The target is a putative pre-16S rRNA nuclease from bacteria.

Target sequence: MGRILAIDFGKKHIGLAVSDETKTIATGLDTLSYHNKKEVIEKLKQIVKDKEVEKIVLGYPISMSGKITKIGLEVLEFKKFLEQNLSLKIELLDERLTTEISKRIVEQVRRKPTPPKALLDKLSAIIMLQDYLSQIKK

Starting nanobody, numbered sequentially along its chain: QVQLQESGGGLVQAGGSLRLSCAGSGRIDDFVLIAWFRQAPGKEREFVSSIYIIFDKTVYRDSVKGRFTIARDNAANAVYLQMNSLKPEDTAVYYCAAQDLESFRLYWGQGTQVTVSS

Predicted structure:
Amino acid sequence: MGRILAIDFGKKHIGLAVSDETKTIATGLDTLSYHNKKEVIEKLKQIVKDKEVEKIVLGYPISMSGKITKIGLEVLEFKKFLEQNLSLKIELLDERLTTEISKRIVEQVRRKPTPPKALLDKLSAIIMLQDYLSQIKK
Amino acid sequence: QVQLQESGGGLVQAGGSLRLSCAGSGRIDDFVLIAWFRQAPGKEREFVSSIYIIFDKTVYRDSVKGRFTIARDNAANAVYLQMNSLKPEDTAVYYCAAQDLESFRLYWGQGTQVTVSS
Repeated sequence: MGRILAIDFGKKHIGLAVSDETKTIATGLDTLSYHNKKEVIEKLKQIVKDKEVEKIVLGYPISMSGKITKIGLEVLEFKKFLEQNLSLKIELLDERLTTEISKRIVEQVRRKPTPPKALLDKLSAIIMLQDYLSQIKK
Repeated sequence: QVQLQESGGGLVQAGGSLRLSCAGSGRIDDFVLIAWFRQAPGKEREFVSSIYIIFDKTVYRDSVKGRFTIARDNAANAVYLQMNSLKPEDTAVYYCAAQDLESFRLYWGQGTQVTVSS
């Protein structure tokens, strides 16, 4: 019985969340800096082993027009990088609604008109994974 | 450093109710989530329920849905777990866990015993 690891890819930081072994609750992990690919993949391999991860879900921004954005291309390249270095199924998830919900919630709690990006990066992986876990539970 | 303290455990007959409370040294608004786990003798710790403080979303283990309710208590600066229609299989040590919003560290309480007699 393996866990699900969620990855929210960002330009400077990678948000991480992991499920429990029953795939019911998402909890966050420390973010990773993306400027060193070797350090990123080493840390991801360690997490996969230590948490017995069986599947990775990777957030993927989809434009309303269906066009691939610049960040979307970087996510697809990162997916290929993960596939080359990890022997796990990697599923893309639509993060548009997750990002908007995160923004509203942070604004409600912190009373800021625009939430700090670092906080949004931390929260988005958790929210994305929890939404995914809710969908696969019937 | 965040410190969590559970309270409200005890002995109750099957069909009865208990209310567990989790309070900490910090404000509950400083957490991403607060969750309850339980561990029966000889078994692994298992998830029971959680509340995502930042958007007030609740999640329940299937076996407790409809019987247990998790909610925040702003006046007490705490989260509670209302446990109704208790069964002997609910007997366990119940642990509160909280994930800090700034550090993302997960903190655990010391646990409170819940015993449900037949």

All structures and changes in binding described here are model predictions, not laboratory measurements.

## Two rings in CDR2

What do Y52F and F55H do to the starting nanobody? They are predicted to be harmful, so the starting design stays. Binder Tyr52 hydrogen-bonds to target Gln130 and the Ala26 backbone, while binder Phe55 rests against target Ile105 and Ile127. The mutant removes the hydroxyl from one ring and makes the other smaller and more polar. The model cannot place it reliably, and either mutation could be responsible.

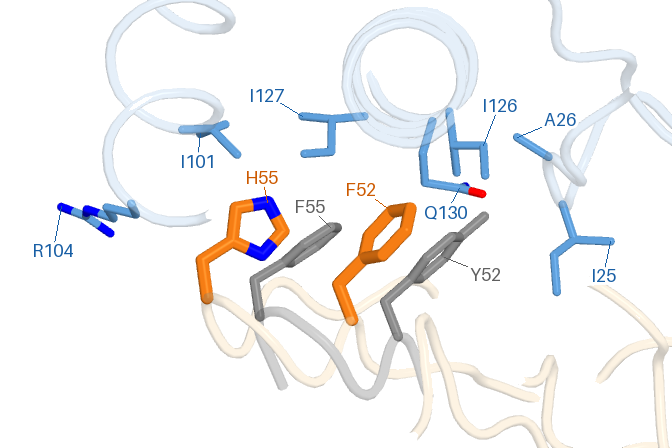
Y52F and F55H near target Ala26, Ile127 and Gln130, with old side chains gray, new ones orange and target residues blue. Throughout, dashed lines are the polar contacts of just the one model drawn; the text goes by what most predictions agree on, which may be fewer bonds.

## Charges in CDR3

What if Y52F comes with E102D and F104K instead? This mutant is far less likely to bind, by the model, and is dropped. Binder Phe104 lies against target Gly28, Lys122 and Ile126, and the backbone of binder Glu102 hydrogen-bonds to that lysine. No dependable structure emerges to show what the replacements do, so the loss belongs to the combination.

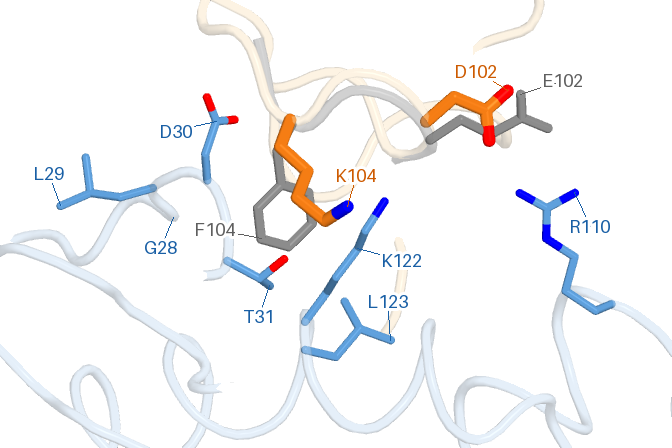
F104K and E102D laid onto the earlier pose, near target Gly28, Asp30 and Lys122.

## Threonine and glutamine

How does the nanobody fare with F55T and E102Q? It is predicted to bind more weakly, and the starting design stands. Threonine probably covers less of target Ile105 and Ile127 than binder Phe55 does, and glutamine removes a negative charge near target Lys122. Both explanations are inferences, since the mutant's placement is uncertain.

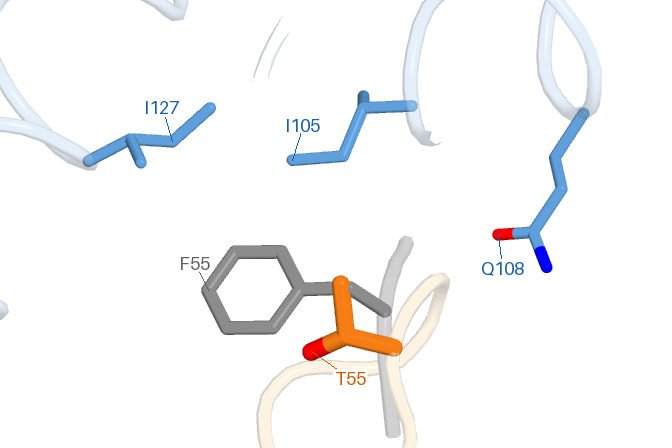
F55T beside target Ile105, Gln108 and Ile127.

## Larger aromatics

What follows from F55Y and F104W? The pair is expected to enhance affinity, giving a new best design so far. Binder Trp104 keeps the old ring's contacts with target Gly28, Lys122 and Ile126, reaches Leu123, and hydrogen-bonds to the Leu29 backbone, which a phenylalanine side chain cannot do.

Binder Tyr55 trades target Ile105 and Ile127 for Ile101 and a backbone hydrogen bond with Arg104, while binder Glu102 loses its bond to target Lys122. Either new ring could account for the gain.

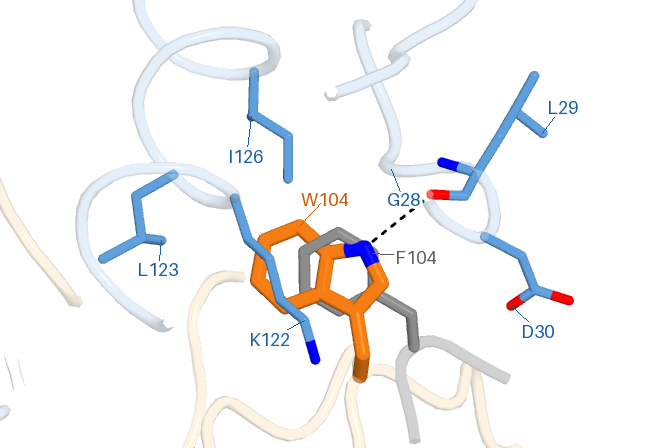
F104W among target Gly28, Leu29, Lys122, Leu123 and Ile126.

## A pair of acids

Do V32D and W104E help or hurt? They are predicted to be very harmful and are not kept. Binder Val32 and Trp104 both touch target Leu123, and the tryptophan also covers Ile126. The model finds no convincing arrangement for the mutant. Carboxylates are costly to withdraw from water, so they plausibly suit this nonpolar patch poorly.

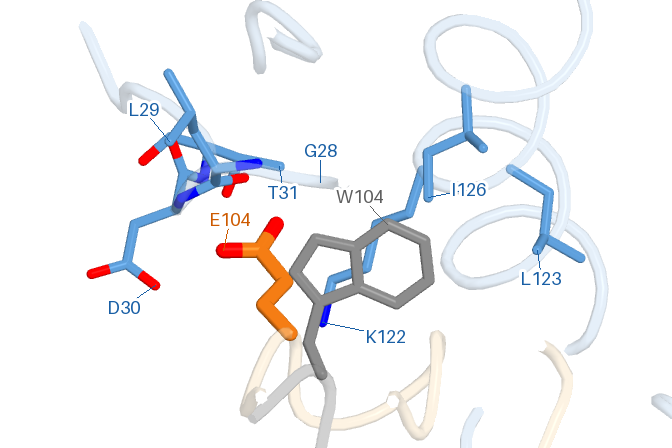
W104E laid onto the earlier pose, near target Leu29, Lys122, Leu123 and Ile126.

## CDR1 and CDR3 together

What about L33Y, S103T and W104K? This mutant is predicted to bind more tightly and becomes the best design so far. Where binder Leu33 only grazed target Ala26 and Thr27, Tyr33 lies against Ile25 and Thr27 and hydrogen-bonds to the threonine. Binder Thr103 brushes target Asp30, whereas the serine had no lasting contact.

Binder Lys104 touches target Gly28 and Leu29, giving up the tryptophan's hydrogen bond and helix contacts. Elsewhere, binder Val32 gains target Ile126, binder Ile54 gains target Leu123, and binder Glu102 forms a salt bridge with target Lys122. The benefit may come from this broader refitting.

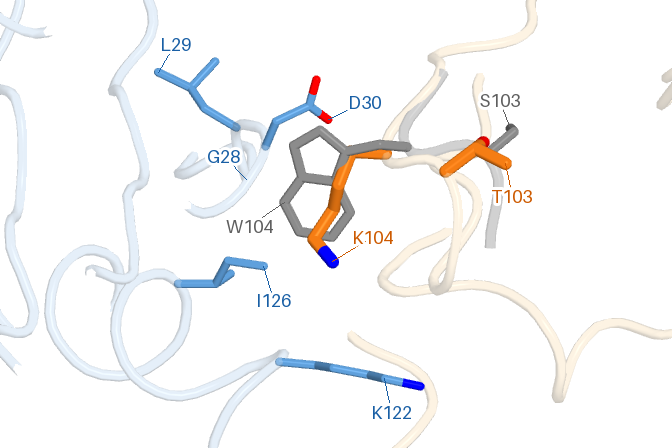
W104K and S103T near target Gly28, Leu29 and Asp30, with the old binder laid onto the new pose.

## Shorter polar side chains

How does the model respond to Y52N and Q99T? It predicts much weaker binding, and both are discarded. Binder Tyr52 and Gln99 hydrogen-bond to the backbone of a target strand, at Ala26 and Gly28 respectively. The shorter replacements may not reach it, and asparagine lacks a ring to lay against target Ile126, though there is no reliable structure to confirm this.

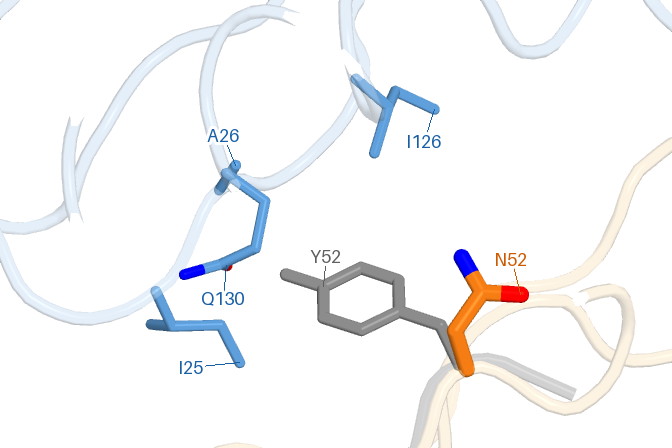
Y52N laid onto the earlier pose, beside target Ala26, Ile126 and Gln130.

## Side-chain size in CDR3

Suppose Q99T is paired with L101W: what then? The pair is expected to reduce affinity sharply, leaving the best design so far unchanged. Threonine again risks binder Gln99's bond to target Gly28, and tryptophan may be too bulky where binder Leu101 meets target Leu123. The complex is too uncertain to test either idea.

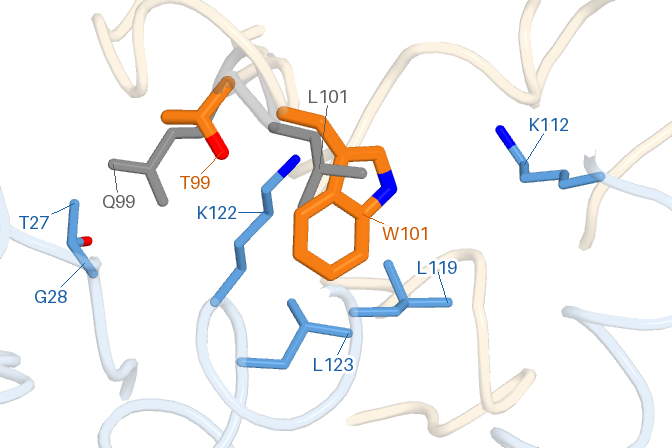
L101W and Q99T laid onto the earlier pose, near target Gly28, Leu119 and Leu123.

## Lysine and histidine

Where do Y52K and K104H lead? By the model, to a mutant much less likely to bind, which has no settled placement and is set aside. Lysine puts a flexible, charged chain where binder Tyr52 holds a flat ring against target Ile126 and Gln130, a plausible mismatch. Histidine may also disturb binder Lys104's fit along target Gly28 and Leu29.

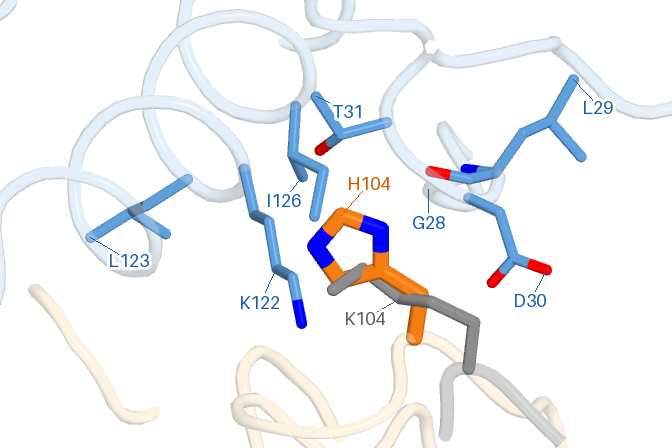
K104H beside target Gly28, Leu29, Asp30 and Lys122.

## Across CDR1 and CDR2

What is the effect of D30E, Y33S and V59W in the binder? They are predicted to be strongly harmful, and none is retained. Binder Asp30 has no stable partner, so suspicion falls on the other two. Serine probably cannot span the gap from binder position 33 to target Ile25 and Thr27, and tryptophan may crowd target Gln130 where binder Val59 sits. The mutant's own contacts are unresolved.

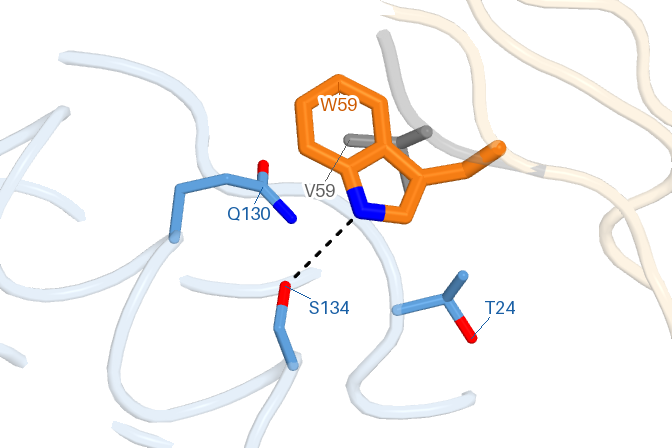
V59W near target Thr24, Gln130 and Ser134.

## Acidic residues in two loops

How do D56G and E102D compare with the best design so far? They are predicted to be helpful, and both carry forward. Binder Asp102 keeps the glutamate's salt bridge to target Lys122, and position 56 makes no lasting contact before or after. Its neighbor, binder Tyr55, gains contact with target Gln130 and a hydrogen bond to Asp131. Glycine may let the loop adjust, but its effect is not separated from that of the shorter acid.

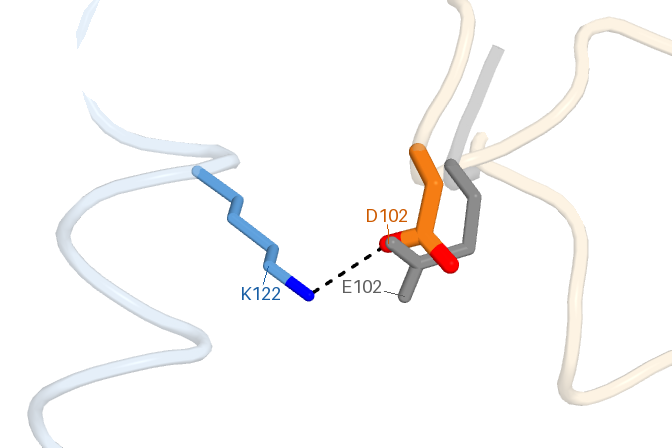
E102D beside target Lys122.

## Three new rings

What happens with Y33H, S50Y and V59F? Binding is predicted to be far weaker, so the mutant is rejected. Histidine may not reproduce binder Tyr33's contacts with target Ile25 and Thr27. Binder Ser50 just skims target Ile25 and binder Val59 meets target Gln130, so large rings could overfill those spaces. The model offers no trustworthy complex to decide among these causes.

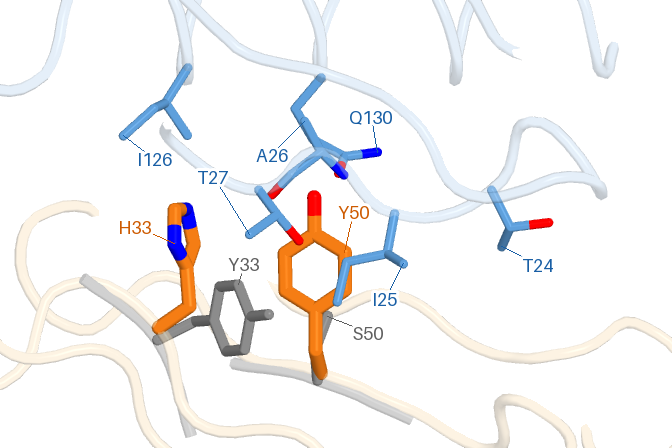
Y33H and S50Y laid onto the earlier pose, near target Ile25, Ala26 and Thr27.

## Positions 28 and 104

How does the design respond to I28L and K104F? They are expected to reduce affinity greatly and are dropped. Binder position 28 has no regular target contact in either form. Phe104 keeps the lysine's contacts with target Gly28 and Leu29 and adds Lys122 and Ile126.

However, binder Asp102 exchanges its salt bridge to target Lys122 for a backbone hydrogen bond, binder Leu101 leaves that lysine, and binder Ile54 leaves target Leu123. The ring's extra contacts may come at its neighbors' expense.

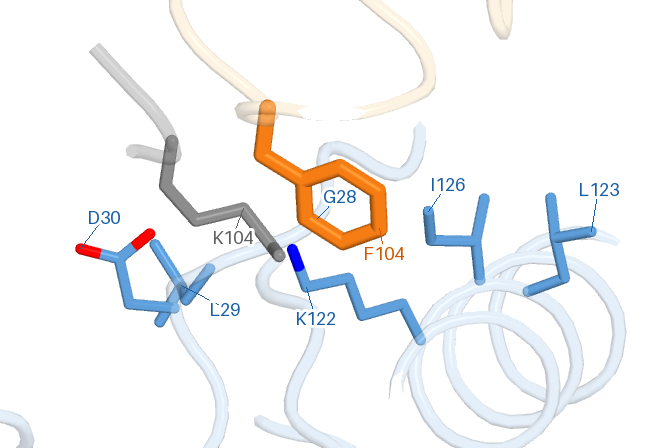
K104F among target Gly28, Leu29, Lys122 and Ile126.

## Replacing two lysines

And if K104F is combined with K57L? The model rates this mutant far less likely to bind, so both lysines stay. Binder Leu57 still touches target Gln130 but cannot make the lysine's hydrogen bond to Ser134. Binder Phe104 keeps target Gly28 and swaps Leu29 for Lys122, Leu123 and Ile126.

Binder Leu101 again loses target Lys122, and binder Tyr55 gains target Ile105 while losing Gln130 and the bond to Asp131. Added nonpolar contact apparently does not repay these losses.

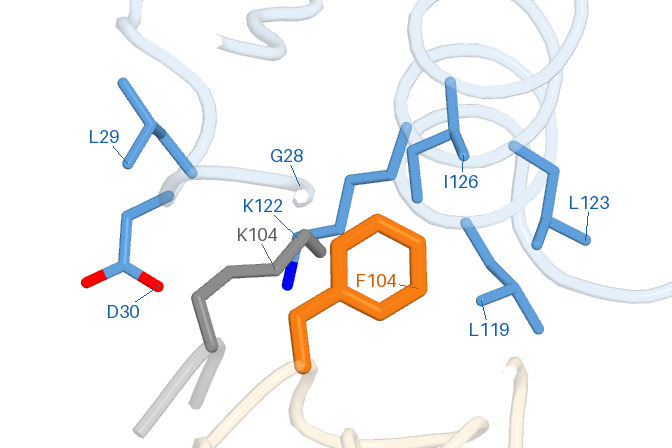
K104F near target Gly28, Lys122, Leu123 and Ile126.

## Neighbors in CDR2

What do Y52A and I53E bring? A large predicted drop in affinity, so neither is adopted. Alanine removes the ring that binder Tyr52 sets against target Ile126 and Gln130, along with its hydrogen bonds. Binder Ile53 has no consistent target partner, though a charge there could alter the loop. With no credible structure for the mutant, the missing ring is only the likelier cause.

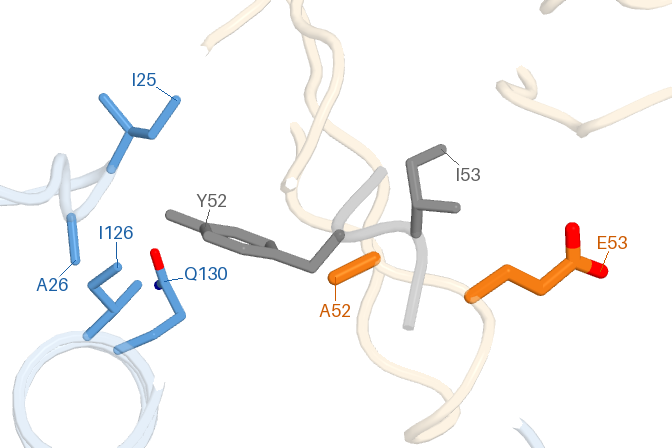
Y52A and I53E laid onto the earlier pose, near target Ile25, Ala26, Ile126 and Gln130.

## Revisiting starting residues

What if Y33L, Y55F, D102E and K104F restore four starting residues? The mutant is predicted to bind much more weakly, and the best design so far holds. Binder Leu33 hardly reaches the target strand and loses the bond to Thr27. Binder Phe55 keeps target Ile127 but loses Ile101, Gln130 and the bond to Asp131.

At target Lys122, binder Glu102 makes a backbone hydrogen bond in place of the salt bridge, and binder Leu101 loses touch. Binder Phe104 spreads onto the target helix, and binder Ser50 and Tyr52 gain target Ile25, but this seems too little to offset the lost interactions.

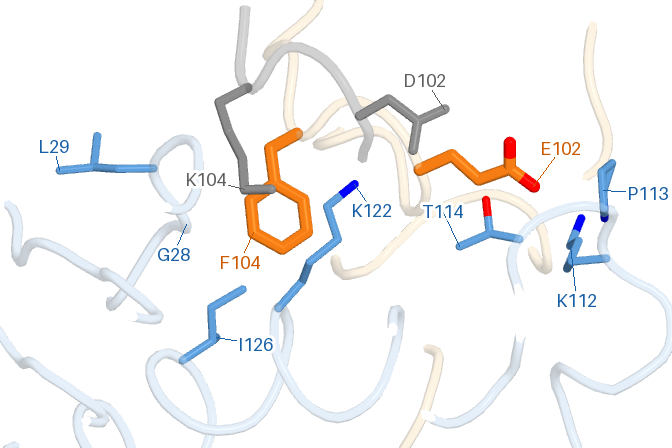
K104F and D102E near target Gly28, Leu29, Lys122 and Ile126.

## Four polar replacements

How do S50N, Y55H, L101S and D102H turn out? Together they are predicted to be highly harmful and are left behind. Binder Leu101 lies against target Leu119, Lys122 and Leu123, more than serine could cover, and D102H removes the acid paired with that lysine. Histidine may fall short of binder Tyr55's partner, target Asp131, while asparagine adds bulk near target Ile25. The mutant cannot be positioned with confidence, so blame remains shared.

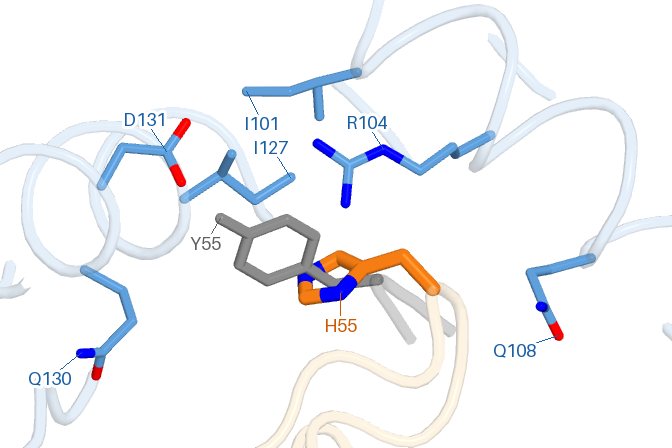
Y55H laid onto the earlier pose, near target Ile101, Ile127, Gln130 and Asp131.

## CDR2 and position 106

What comes of Y52F, I54Y, T58K and L106M? This mutant is more likely to bind, by the model, and all four mutations are kept. Binder Phe52 gives up the tyrosine's hydrogen bonds but holds target Ile126 and Gln130 and adds Ile25, suggesting that the ring matters more than the hydroxyl.

Binder Tyr54 retains target Leu119 and Leu123 while losing Gln108. Position 58 still has no steady contact, binder Met106 newly grazes target Thr27, and binder Tyr55 loses its bond to target Asp131. These contacts do not clearly explain the gain.

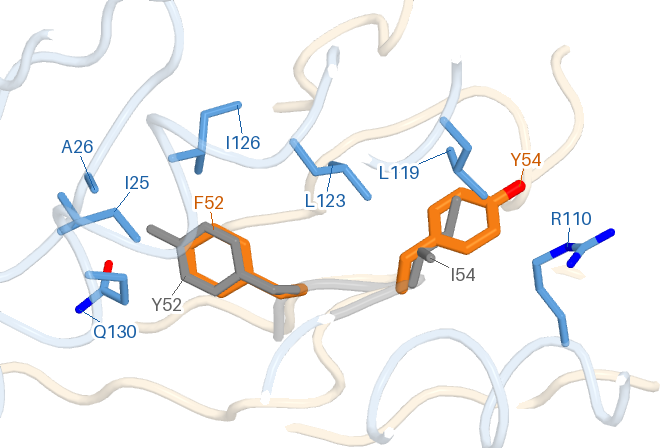
I54Y and Y52F among target Ile25, Leu119, Leu123, Ile126 and Gln130.

## What this target wants

That last mutant is the best design overall and is predicted to bind far more tightly than the start. It carries L33Y, Y52F, I54Y, F55Y, D56G, T58K, E102D, S103T, F104K and L106M.

Final sequence: QVQLQESGGGLVQAGGSLRLSCAGSGRIDDFVYIAWFRQAPGKEREFVSSIFIYYGKKVYRDSVKGRFTIARDNAANAVYLQMNSLKPEDTAVYYCAAQDLDTKRMYWGQGTQVTVSS

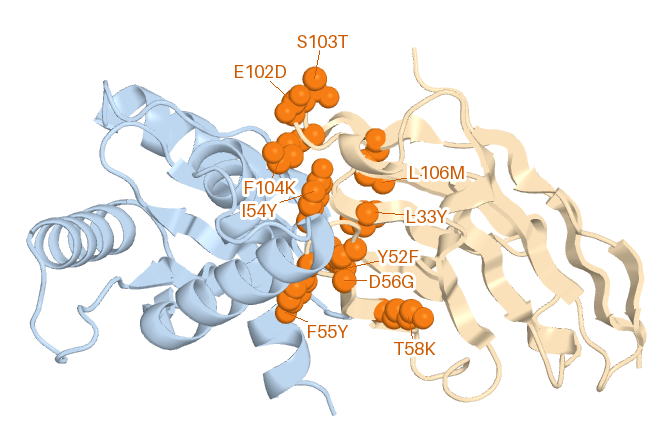
The whole final complex, with the target pale blue, the binder pale orange and side chains that differ from the start as orange spheres.

The predictions favor nonpolar cover for the target's helical face at Leu119, Leu123, Ile126 and Ile127, supplied by binder Val32, Leu101 and aromatic rings at 52, 54 and 55. Position 52 accepts tyrosine or, in the final setting, phenylalanine. Binder Phe47 and Val59 extend the cover to the target loop around Thr24.

They also favor polar side chains with enough reach: binder Tyr33 and Gln99 bond to the target strand at Thr27 and Gly28, and binder Lys57 to target Ser134. Binder Asp102 and Asp62 pair with target Lys122 and Lys137 respectively. At binder position 104, the later designs favor lysine, as every mutant restoring phenylalanine fares much worse despite that ring's wider contact.

The predictions argue against small or charged residues at binder position 52, acids at 32 and 104, shorter side chains at 33 and 99, large rings at 50 and 59, and much larger or smaller residues at 101. Because every mutant combines mutations, these preferences are inferred from groups and may depend on the surrounding sequence.